# Side-chain chemistry at the interface of a minibinder with archease

A tyrosine on a loop of bacterial archease marks the site considered here. Around it lie a run of acidic residues and a helix bearing a phenylalanine, and across them sits a helical minibinder of 91 residues. All structures and outcomes below are computed, and none rests on a binding measurement.

Target sequence: MAGQKRSARGSLVNFRFLEHTADMGLEVTGATLEDLFLHAAEGLRKMILGEIPAGSPDREERITLAGEDVEELLVTWLNELLFLFETRRFVPLTFGIKRIGREELTALVGGTTFAEGRFRVLREVKAVTYHLLTVEKKNRGWRARLYVDL

Starting binder: MDEDEEAFLAELKEEAMEIMERYSHEDPDDKLYYIYRYLRPRAKELAYRAVRAAGDDDPRSAKRRRRRFYDISDRYLLPLLRDFWRERRRQ

The predicted pose of the binder on its target:
């Protein structure tokens, strides 16, 4: 048996990296919209930091966002996490999404402070962009593709 | 970038410089917070105004144009805030 379904079974992961010429991106899946946003955040974290050490959060950030649609909400969500990382040294560890719809999100994100020797920046992401952005509702959940500026 | 996008960025840069100057004496952490709090929503407002001024009545076209402005603003604002934070640490 040859075909895309056998390959797709092995590639049904929460996220995977996309590399296209000078662009780097992320393909994300989730059974629910909440899962999609959680997995997207984990994908962005892995893109920036790679594997991170296990640990319990000792900080918490409350995030309340609005957007015109799910696409804007997703980009805004990821850029908020990038902002907190860049300006407050916040490394997210847990994603407690409290409310999420197509136009709003409230989350309590647990995390810790970036420390050299414990964490290492693999990629300096400048921004999550709308370039080639897609967010699609599928029969078995959600799929998104997004690209970042390095 | 096209002419409208250059004008958008120029206005955003001017407002960013004004805000950074206005809060130059604040606690560095509070300064970054105020810069982010004021400029991100302002960039969205400027994008809506720019698209409205251009007279594009097609909702899909208008949304694509606003998204280009959003990308421009994020590409400017996020590195600016990061560089400002890094400079503070060195001092």
């Amino acid at each position: 048996m040859a075909g895309q379904k056998r390959s797709a079974r092995g590639s049904l992961v929460n996220f995977r990296f996309l590399e296209h010429t000078a662009d780097m991106g992320l393909e994300v899946t989730g059974a629910t919209l909440e899962d999609l946003f959680l997995h997207a955040a984990e994908g962005l974290r892995k893109m920036i930091l790679g594997e991170i050490p296990a640990g319990s959060p000792d900080r918490e950030e409350r995030i309340t966002l609005a957007g015109e649609d799910v696409e804007e909400l997703l980009v805004t969500w990821l850029n908020e996490l990038l902002f907190l990382f860049e300006t407050r040294r916040f490394v997210p560890l847990t994603f407690g999404i409290k409310r999420i719809g197509r136009e709003e999100l409230t989350a309590l994100v647990g995390g810790t402070t970036f420390a050299e020797g414990r964490f290492r920046v693999l990629r300096e992401v400048k921004a999550v962009t709308y370039h080639l952005l897609t967010v699609e509702k599928k029969n078995r959940g959600w799929r998104a593709r997004l690209y970042v500026d390095l | 970038m096209d002419e409208d996008e250059e004008a958008f960025l120029a206005e955003l840069k001017e407002e960013a410089m004004e805000i950074m100057e206005r809060y130059s004496h604040e606690d560095p952490d509070d300064k970054l917070y105020y810069i982010y709090r004021y400029l991100r929503p302002r960039a969205k407002e400027l994008a809506y105004r720019a698209v409205r001024a251009a007279g594009d009545d097609d909702p899909r076209s208008a949304k694509r144009r606003r998204r280009r402005f959003y990308d421009i603003s994020d590409r400017y604002l996020l590195p600016l805030l990061r560089d400002f934070w890094r400079e503070r640490r060195r001092q």

Each design mutates the baseline, the best binder so far, and is compared with it.

## 1. Arg66Glu/Arg67Leu

Both arginines belong to the binder's third helix. Arg66 forms a salt bridge with target Glu68, while Arg67 pairs with target Asp69 and Glu71 and packs against Glu71 and Tyr130. If the binder takes on these mutations, its engagement will likely be severely impaired. No reliable pose emerges. Trading positive charges for an acid and a hydrocarbon plausibly suits this acidic patch poorly, though neither mutation is isolated.

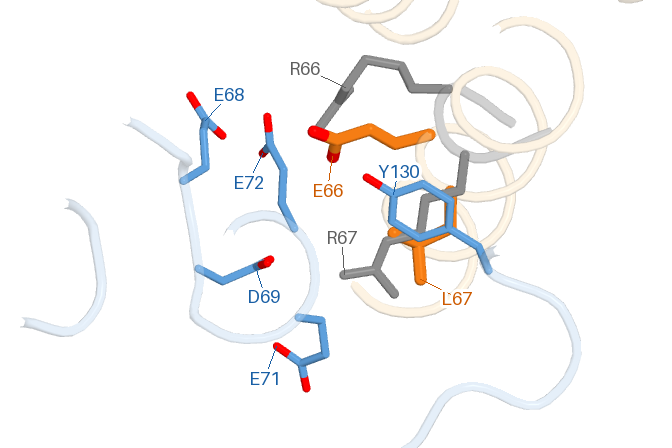
Arg66Glu/Arg67Leu near target Glu68, Asp69, Glu71 and Tyr130, with old side chains gray, new ones orange and target residues blue. Each close-up shows one of several predicted models, with close polar atoms joined by dashes; the text counts only contacts that most of the models share.

## 2. Asp71Val/Arg82His

On the same helix, binder Asp71 hydrogen-bonds to the backbone of target Tyr130 and rests against Thr129 and Tyr130. Binder Arg82 touches target Glu86 and pairs with Glu124. According to the prediction, the double mutant is far worse at holding the target. Its placement is uncertain. Valine's side chain cannot hydrogen-bond, and histidine is shorter than arginine and mostly neutral, so either could be responsible.

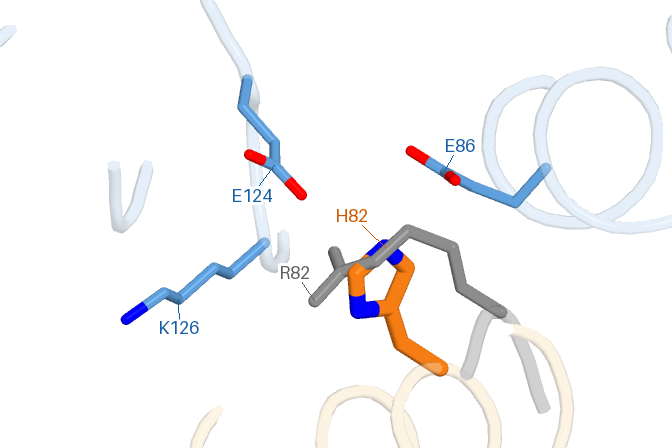
Arg82His, laid onto the baseline pose, near target Glu86, Glu124 and Lys126.

## 3. Asp71Ser

Here the binder aspartate that meets the target's Tyr130 backbone changes alone. The result is probably a much worse binder. Serine keeps the hydrogen bond but loses the packing on Thr129 and Tyr130, and binder Arg67 stops packing on target Glu71. A small, neutral hydrogen-bonding group appears insufficient.

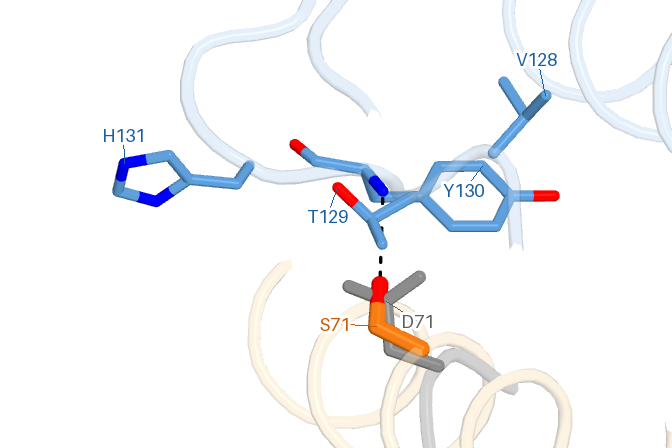
Asp71Ser beside target Thr129, Tyr130 and His131.

## 4. Asp71Asn

An amide replaces the binder carboxylate lying against target Thr129 and Tyr130. With Asp71Asn, the modelled complex seems more loosely bound. Asparagine retains both the backbone hydrogen bond and the packing on Tyr130, though not the Thr129 contact. Because the shapes are so similar, the result suggests that the charge, or the stronger hydrogen bond it allows, matters.

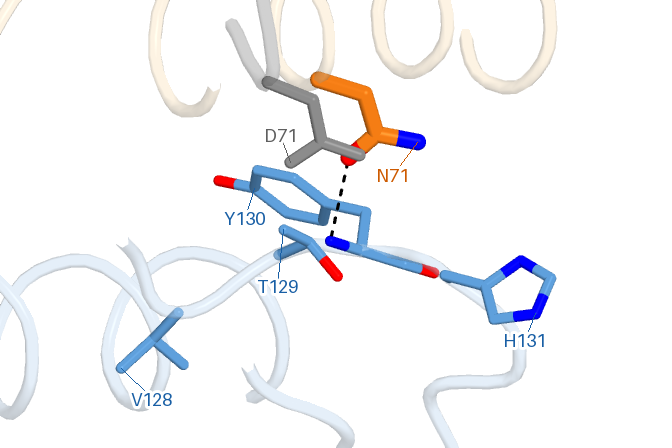
Asp71Asn beside target Thr129, Tyr130 and His131.

## 5. Asp71Leu

Leucine puts a branched hydrocarbon where the binder's aspartate bonds to target Tyr130. If the binder takes it on, engagement will likely be greatly impaired. Leucine touches only Thr129. Further along, binder Asp74 loses its hydrogen bond to target Asn79, binder Arg75 its packing on target Asp149, and binder Arg86 its salt bridge to target Glu124. Removing the polar anchor may unsettle the whole helix.

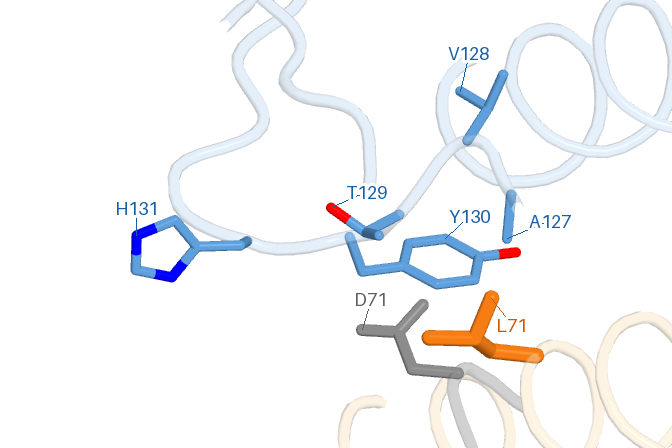
Asp71Leu beside target Val128, Thr129 and Tyr130.

## 6. Arg66Phe

An aromatic ring replaces the binder arginine paired with target Glu68. The prediction makes this binder much worse at holding the target. Phe66 packs on target Tyr130, the salt bridge disappears, and binder Leu78 loses touch with target Phe83. That distant loss hints that the ring shifts the helix as it settles against the tyrosine.

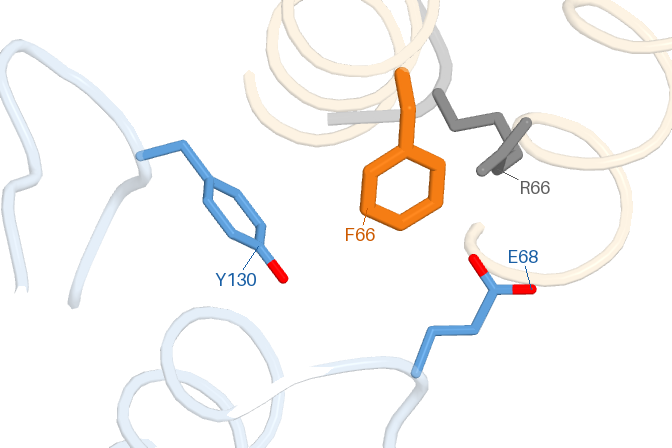
Arg66Phe with target Glu68 and Tyr130.

## 7. Arg75Tyr/Trp85Lys

In the binder's third helix, Arg75 packs and pairs with Asp149 on a target strand, and Trp85 lies against target Arg89. Together, the mutations probably give a worse binder. Tyr75 still touches Asp149 but cannot form a salt bridge, while Lys85 packs on target Glu86 and hydrogen-bonds to its backbone. The lost ion pair is a plausible cause, although the tryptophan's removal may contribute.

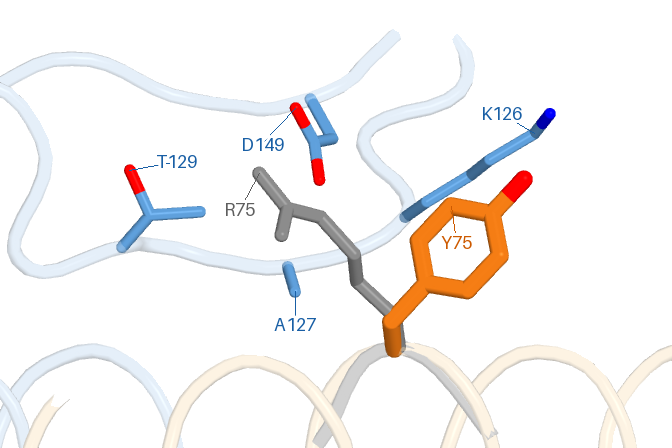
Arg75Tyr near target Ala127, Thr129 and Asp149.

## 8. Asp57Arg/Trp85Ile

Binder Asp57 sits in a loop with no lasting target contact, whereas binder Trp85 packs on target Arg89. With both mutated, the modelled complex seems about as tightly bound, and the baseline is kept. Arg57 also stays clear of the target, and Ile85 packs on target Thr87. This edge of the interface apparently accepts a smaller hydrophobic group.

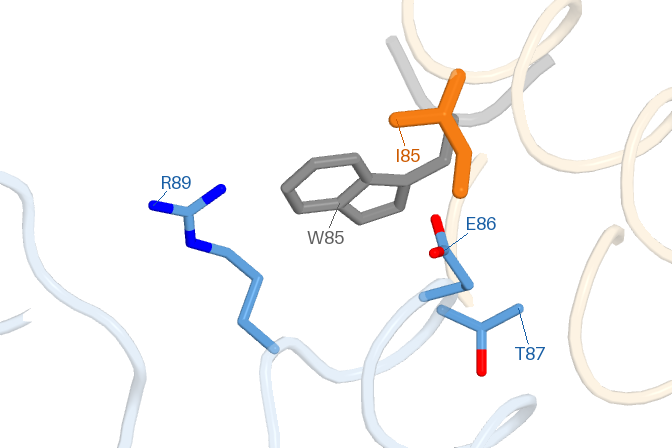
Trp85Ile near target Glu86, Thr87 and Arg89.

## 9. Tyr70Leu

Tyr70, on the binder's third helix, rests against target Tyr130. If the binder takes on Tyr70Leu, its engagement will likely be preserved. Leucine packs on both Tyr130 and target Glu72. Binder Tyr48 moves its hydrogen bond from target Glu68 to Glu72, and binder Arg66 adds packing on Glu68 and a salt bridge to target Asp69. Nonpolar bulk seems to suffice here, but with no predicted gain the mutation is not carried forward.

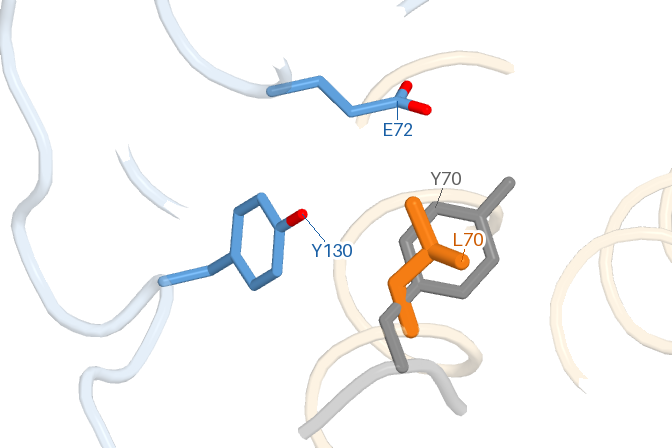
Tyr70Leu with target Glu72 and Tyr130.

## 10. Tyr33Arg

Tyr33, on the binder's second helix, only grazes target Arg88. According to the prediction, Tyr33Arg leaves the binder no better or worse at holding the target, so the baseline stands. The new arginine brings a like charge near Arg88, perhaps tolerated because flexible side chains at the rim can turn toward solvent.

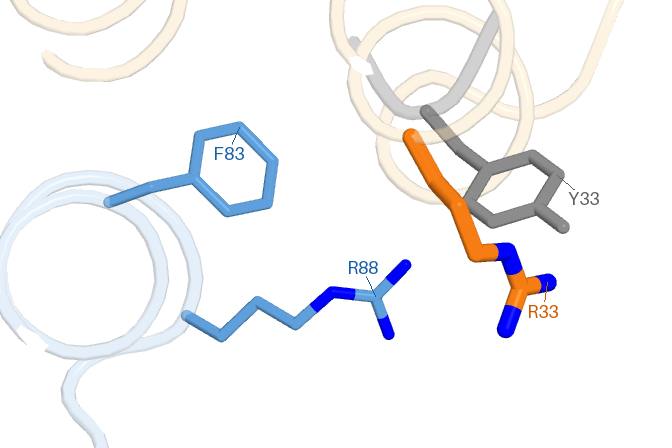
Tyr33Arg near target Phe83 and Arg88.

## 11. Asp71Glu/Leu78Phe

Both mutations enlarge third-helix residues of the binder: Asp71, bonded to target Tyr130, and Leu78, nestled against target Asn79, Phe83 and Ala127. The likely result is a worse binder. The new glutamate merely brushes target Thr129 and His131, without the backbone hydrogen bond, and Phe78 finds no stable contact. Each may be too large for its site, but their effects cannot be separated.

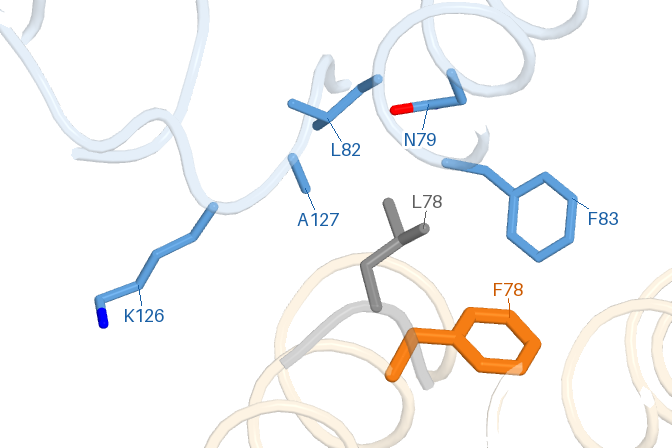
Leu78Phe near target Asn79, Phe83 and Ala127.

## 12. Tyr33Lys/Lys44Leu

On the binder's second helix, Tyr33 lightly touches target Arg88 and Lys44 forms a salt bridge with target Glu72. With these mutations, the complex is predicted to be far more loosely bound. No dependable pose is found. Since position 33 tolerates a positive charge in design 10, suspicion falls on the loss of Lys44, though that change is not tested alone.

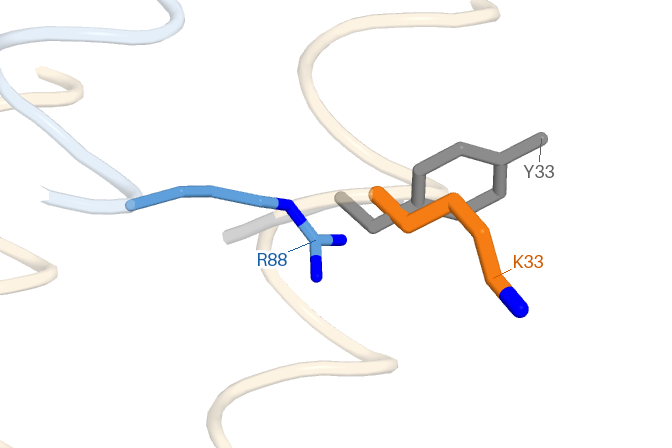
Tyr33Lys near target Arg88.

## 13. Arg66His/Arg67His

Histidines replace the binder arginines that pair with target Glu68, Asp69 and Glu71, the second of which also packs on Tyr130. If the binder takes on both, its engagement will likely be enhanced, and this design becomes the baseline. His66 makes no persistent contact, so the Glu68 salt bridge is evidently dispensable in this setting. His67 hydrogen-bonds to Asp69 and still packs on target Glu71 and Tyr130.

Elsewhere, binder Lys63 switches its salt bridge from Asp69 to target Glu71 while packing on Asp69, and binder Arg40 gains a hydrogen bond to target Thr76. Binder Asp71 and Arg75 give up packing on target Thr129 and Asp149, respectively. A compact polar ring may let the helix seat better, but the credit belongs to the pair.

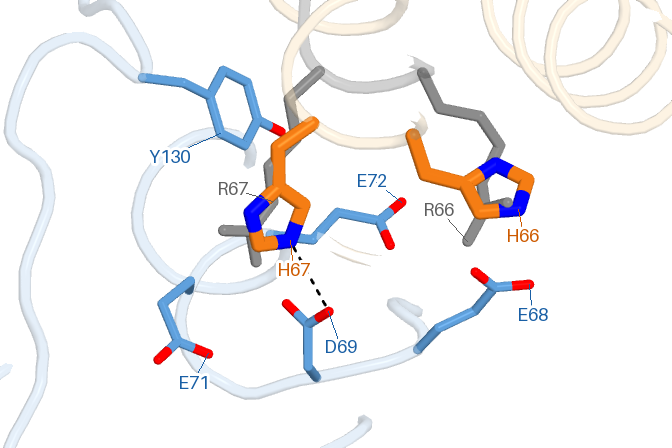
Arg66His/Arg67His near target Glu68, Asp69, Glu71 and Tyr130.

## 14. Arg40Leu

In the new baseline, Arg40 on the binder's second helix packs against and hydrogen-bonds to target Thr76. The prediction makes Arg40Leu far worse at holding the target. The binder has no well-defined pose. Leucine lacks the reach, charge and hydrogen-bond donors that this polar face of the target helix seems to require.

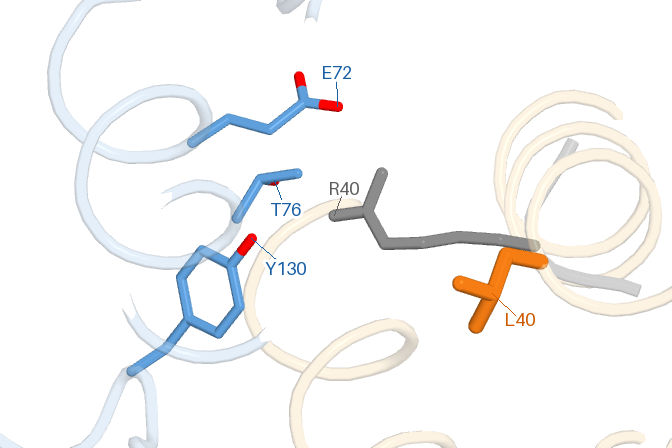
Arg40Leu, laid onto the baseline pose, near target Glu72, Thr76 and Tyr130.

## 15. Leu81Met

Leu81, on the binder's third helix, packs on target Phe83. Methionine here probably gives a better binder, and it joins the histidines in the baseline. Met81 touches the same phenylalanine, so the contacts alone do not explain the gain. Its flexible, sulfur-containing chain may fit the ring more closely.

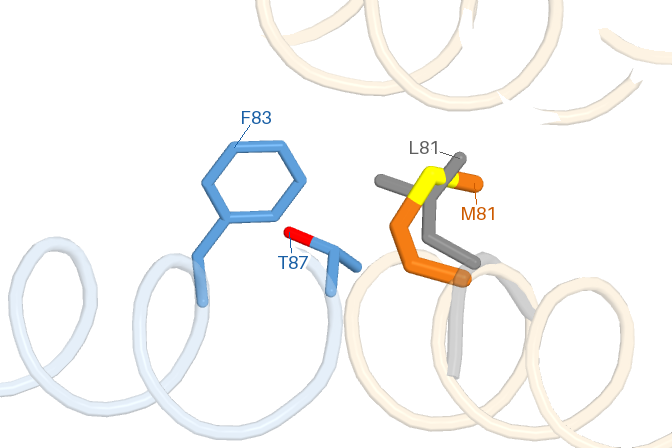
Leu81Met near target Phe83 and Thr87.

## 16. Asp29Glu/Asp71Ser

Asp29, on the binder's second helix, skims target Arg88, and binder Asp71 still bonds to and packs on target Tyr130. With both mutations, the modelled complex seems much more loosely bound. Glu29 remains marginal, while Ser71 touches Tyr130 without the hydrogen bond. Binder Arg82 gains packing on target Lys126, but binder Leu32 leaves target Thr87, and binder Trp85 and Arg89 move away from target Arg89. Design 3 points to the serine as the likelier cause.

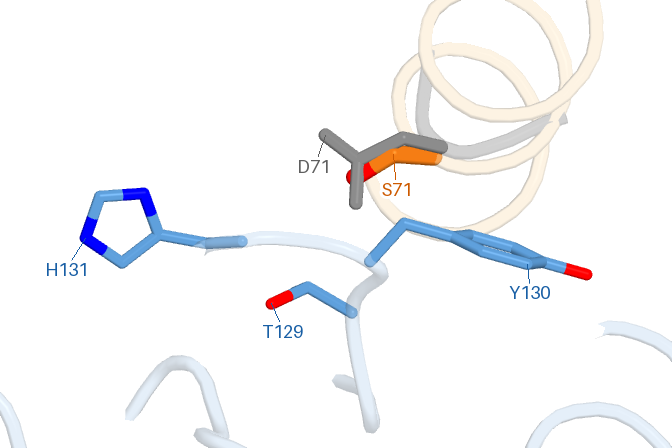
Asp71Ser beside target Thr129, Tyr130 and His131.

## What the predictions favor

The best binder is design 15, carrying Arg66His/Arg67His/Leu81Met. Its interface is modelled with confidence, and it is predicted to bind far better than the starting design.

Final binder: MDEDEEAFLAELKEEAMEIMERYSHEDPDDKLYYIYRYLRPRAKELAYRAVRAAGDDDPRSAKRRHHRFYDISDRYLLPLMRDFWRERRRQ

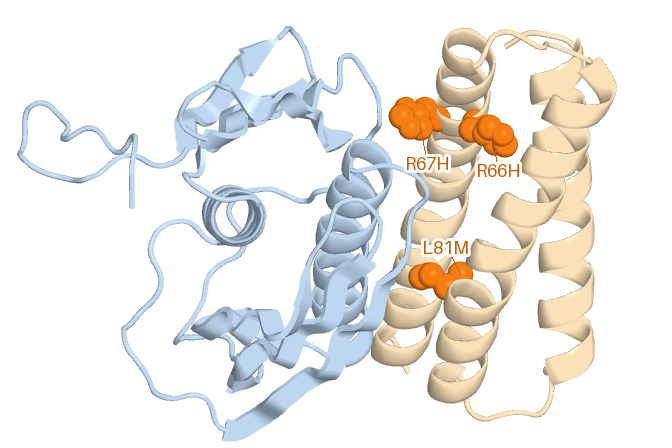
The final complex, with the target pale blue, the binder pale orange and side chains that differ from the start as orange spheres.

Around target Tyr130, the predictions favor aspartate at binder position 71, bonded to the backbone, with tyrosine or leucine at 70 and histidines together at 66 and 67. Around target Phe83, they favor hydrophobic packing from binder Tyr36, Leu78 and Met81.

The target's acids are met by positive side chains. In the final model, binder Arg37 and Arg40 pair with target Glu80, Lys44 with Glu72, Lys63 with Glu71, Arg75 with Asp149 and Arg86 with Glu124. Of these, only Arg40 is tested alone. Binder positions 33, 57 and 85 appear more permissive.

The predictions argue against replacing binder Asp71, even with asparagine, and against leucine at 40 or phenylalanine at 66. Less certainly, because these changes come in pairs, they disfavor a bulkier residue at 78 and the loss of positive charge at 44, 75 or 82.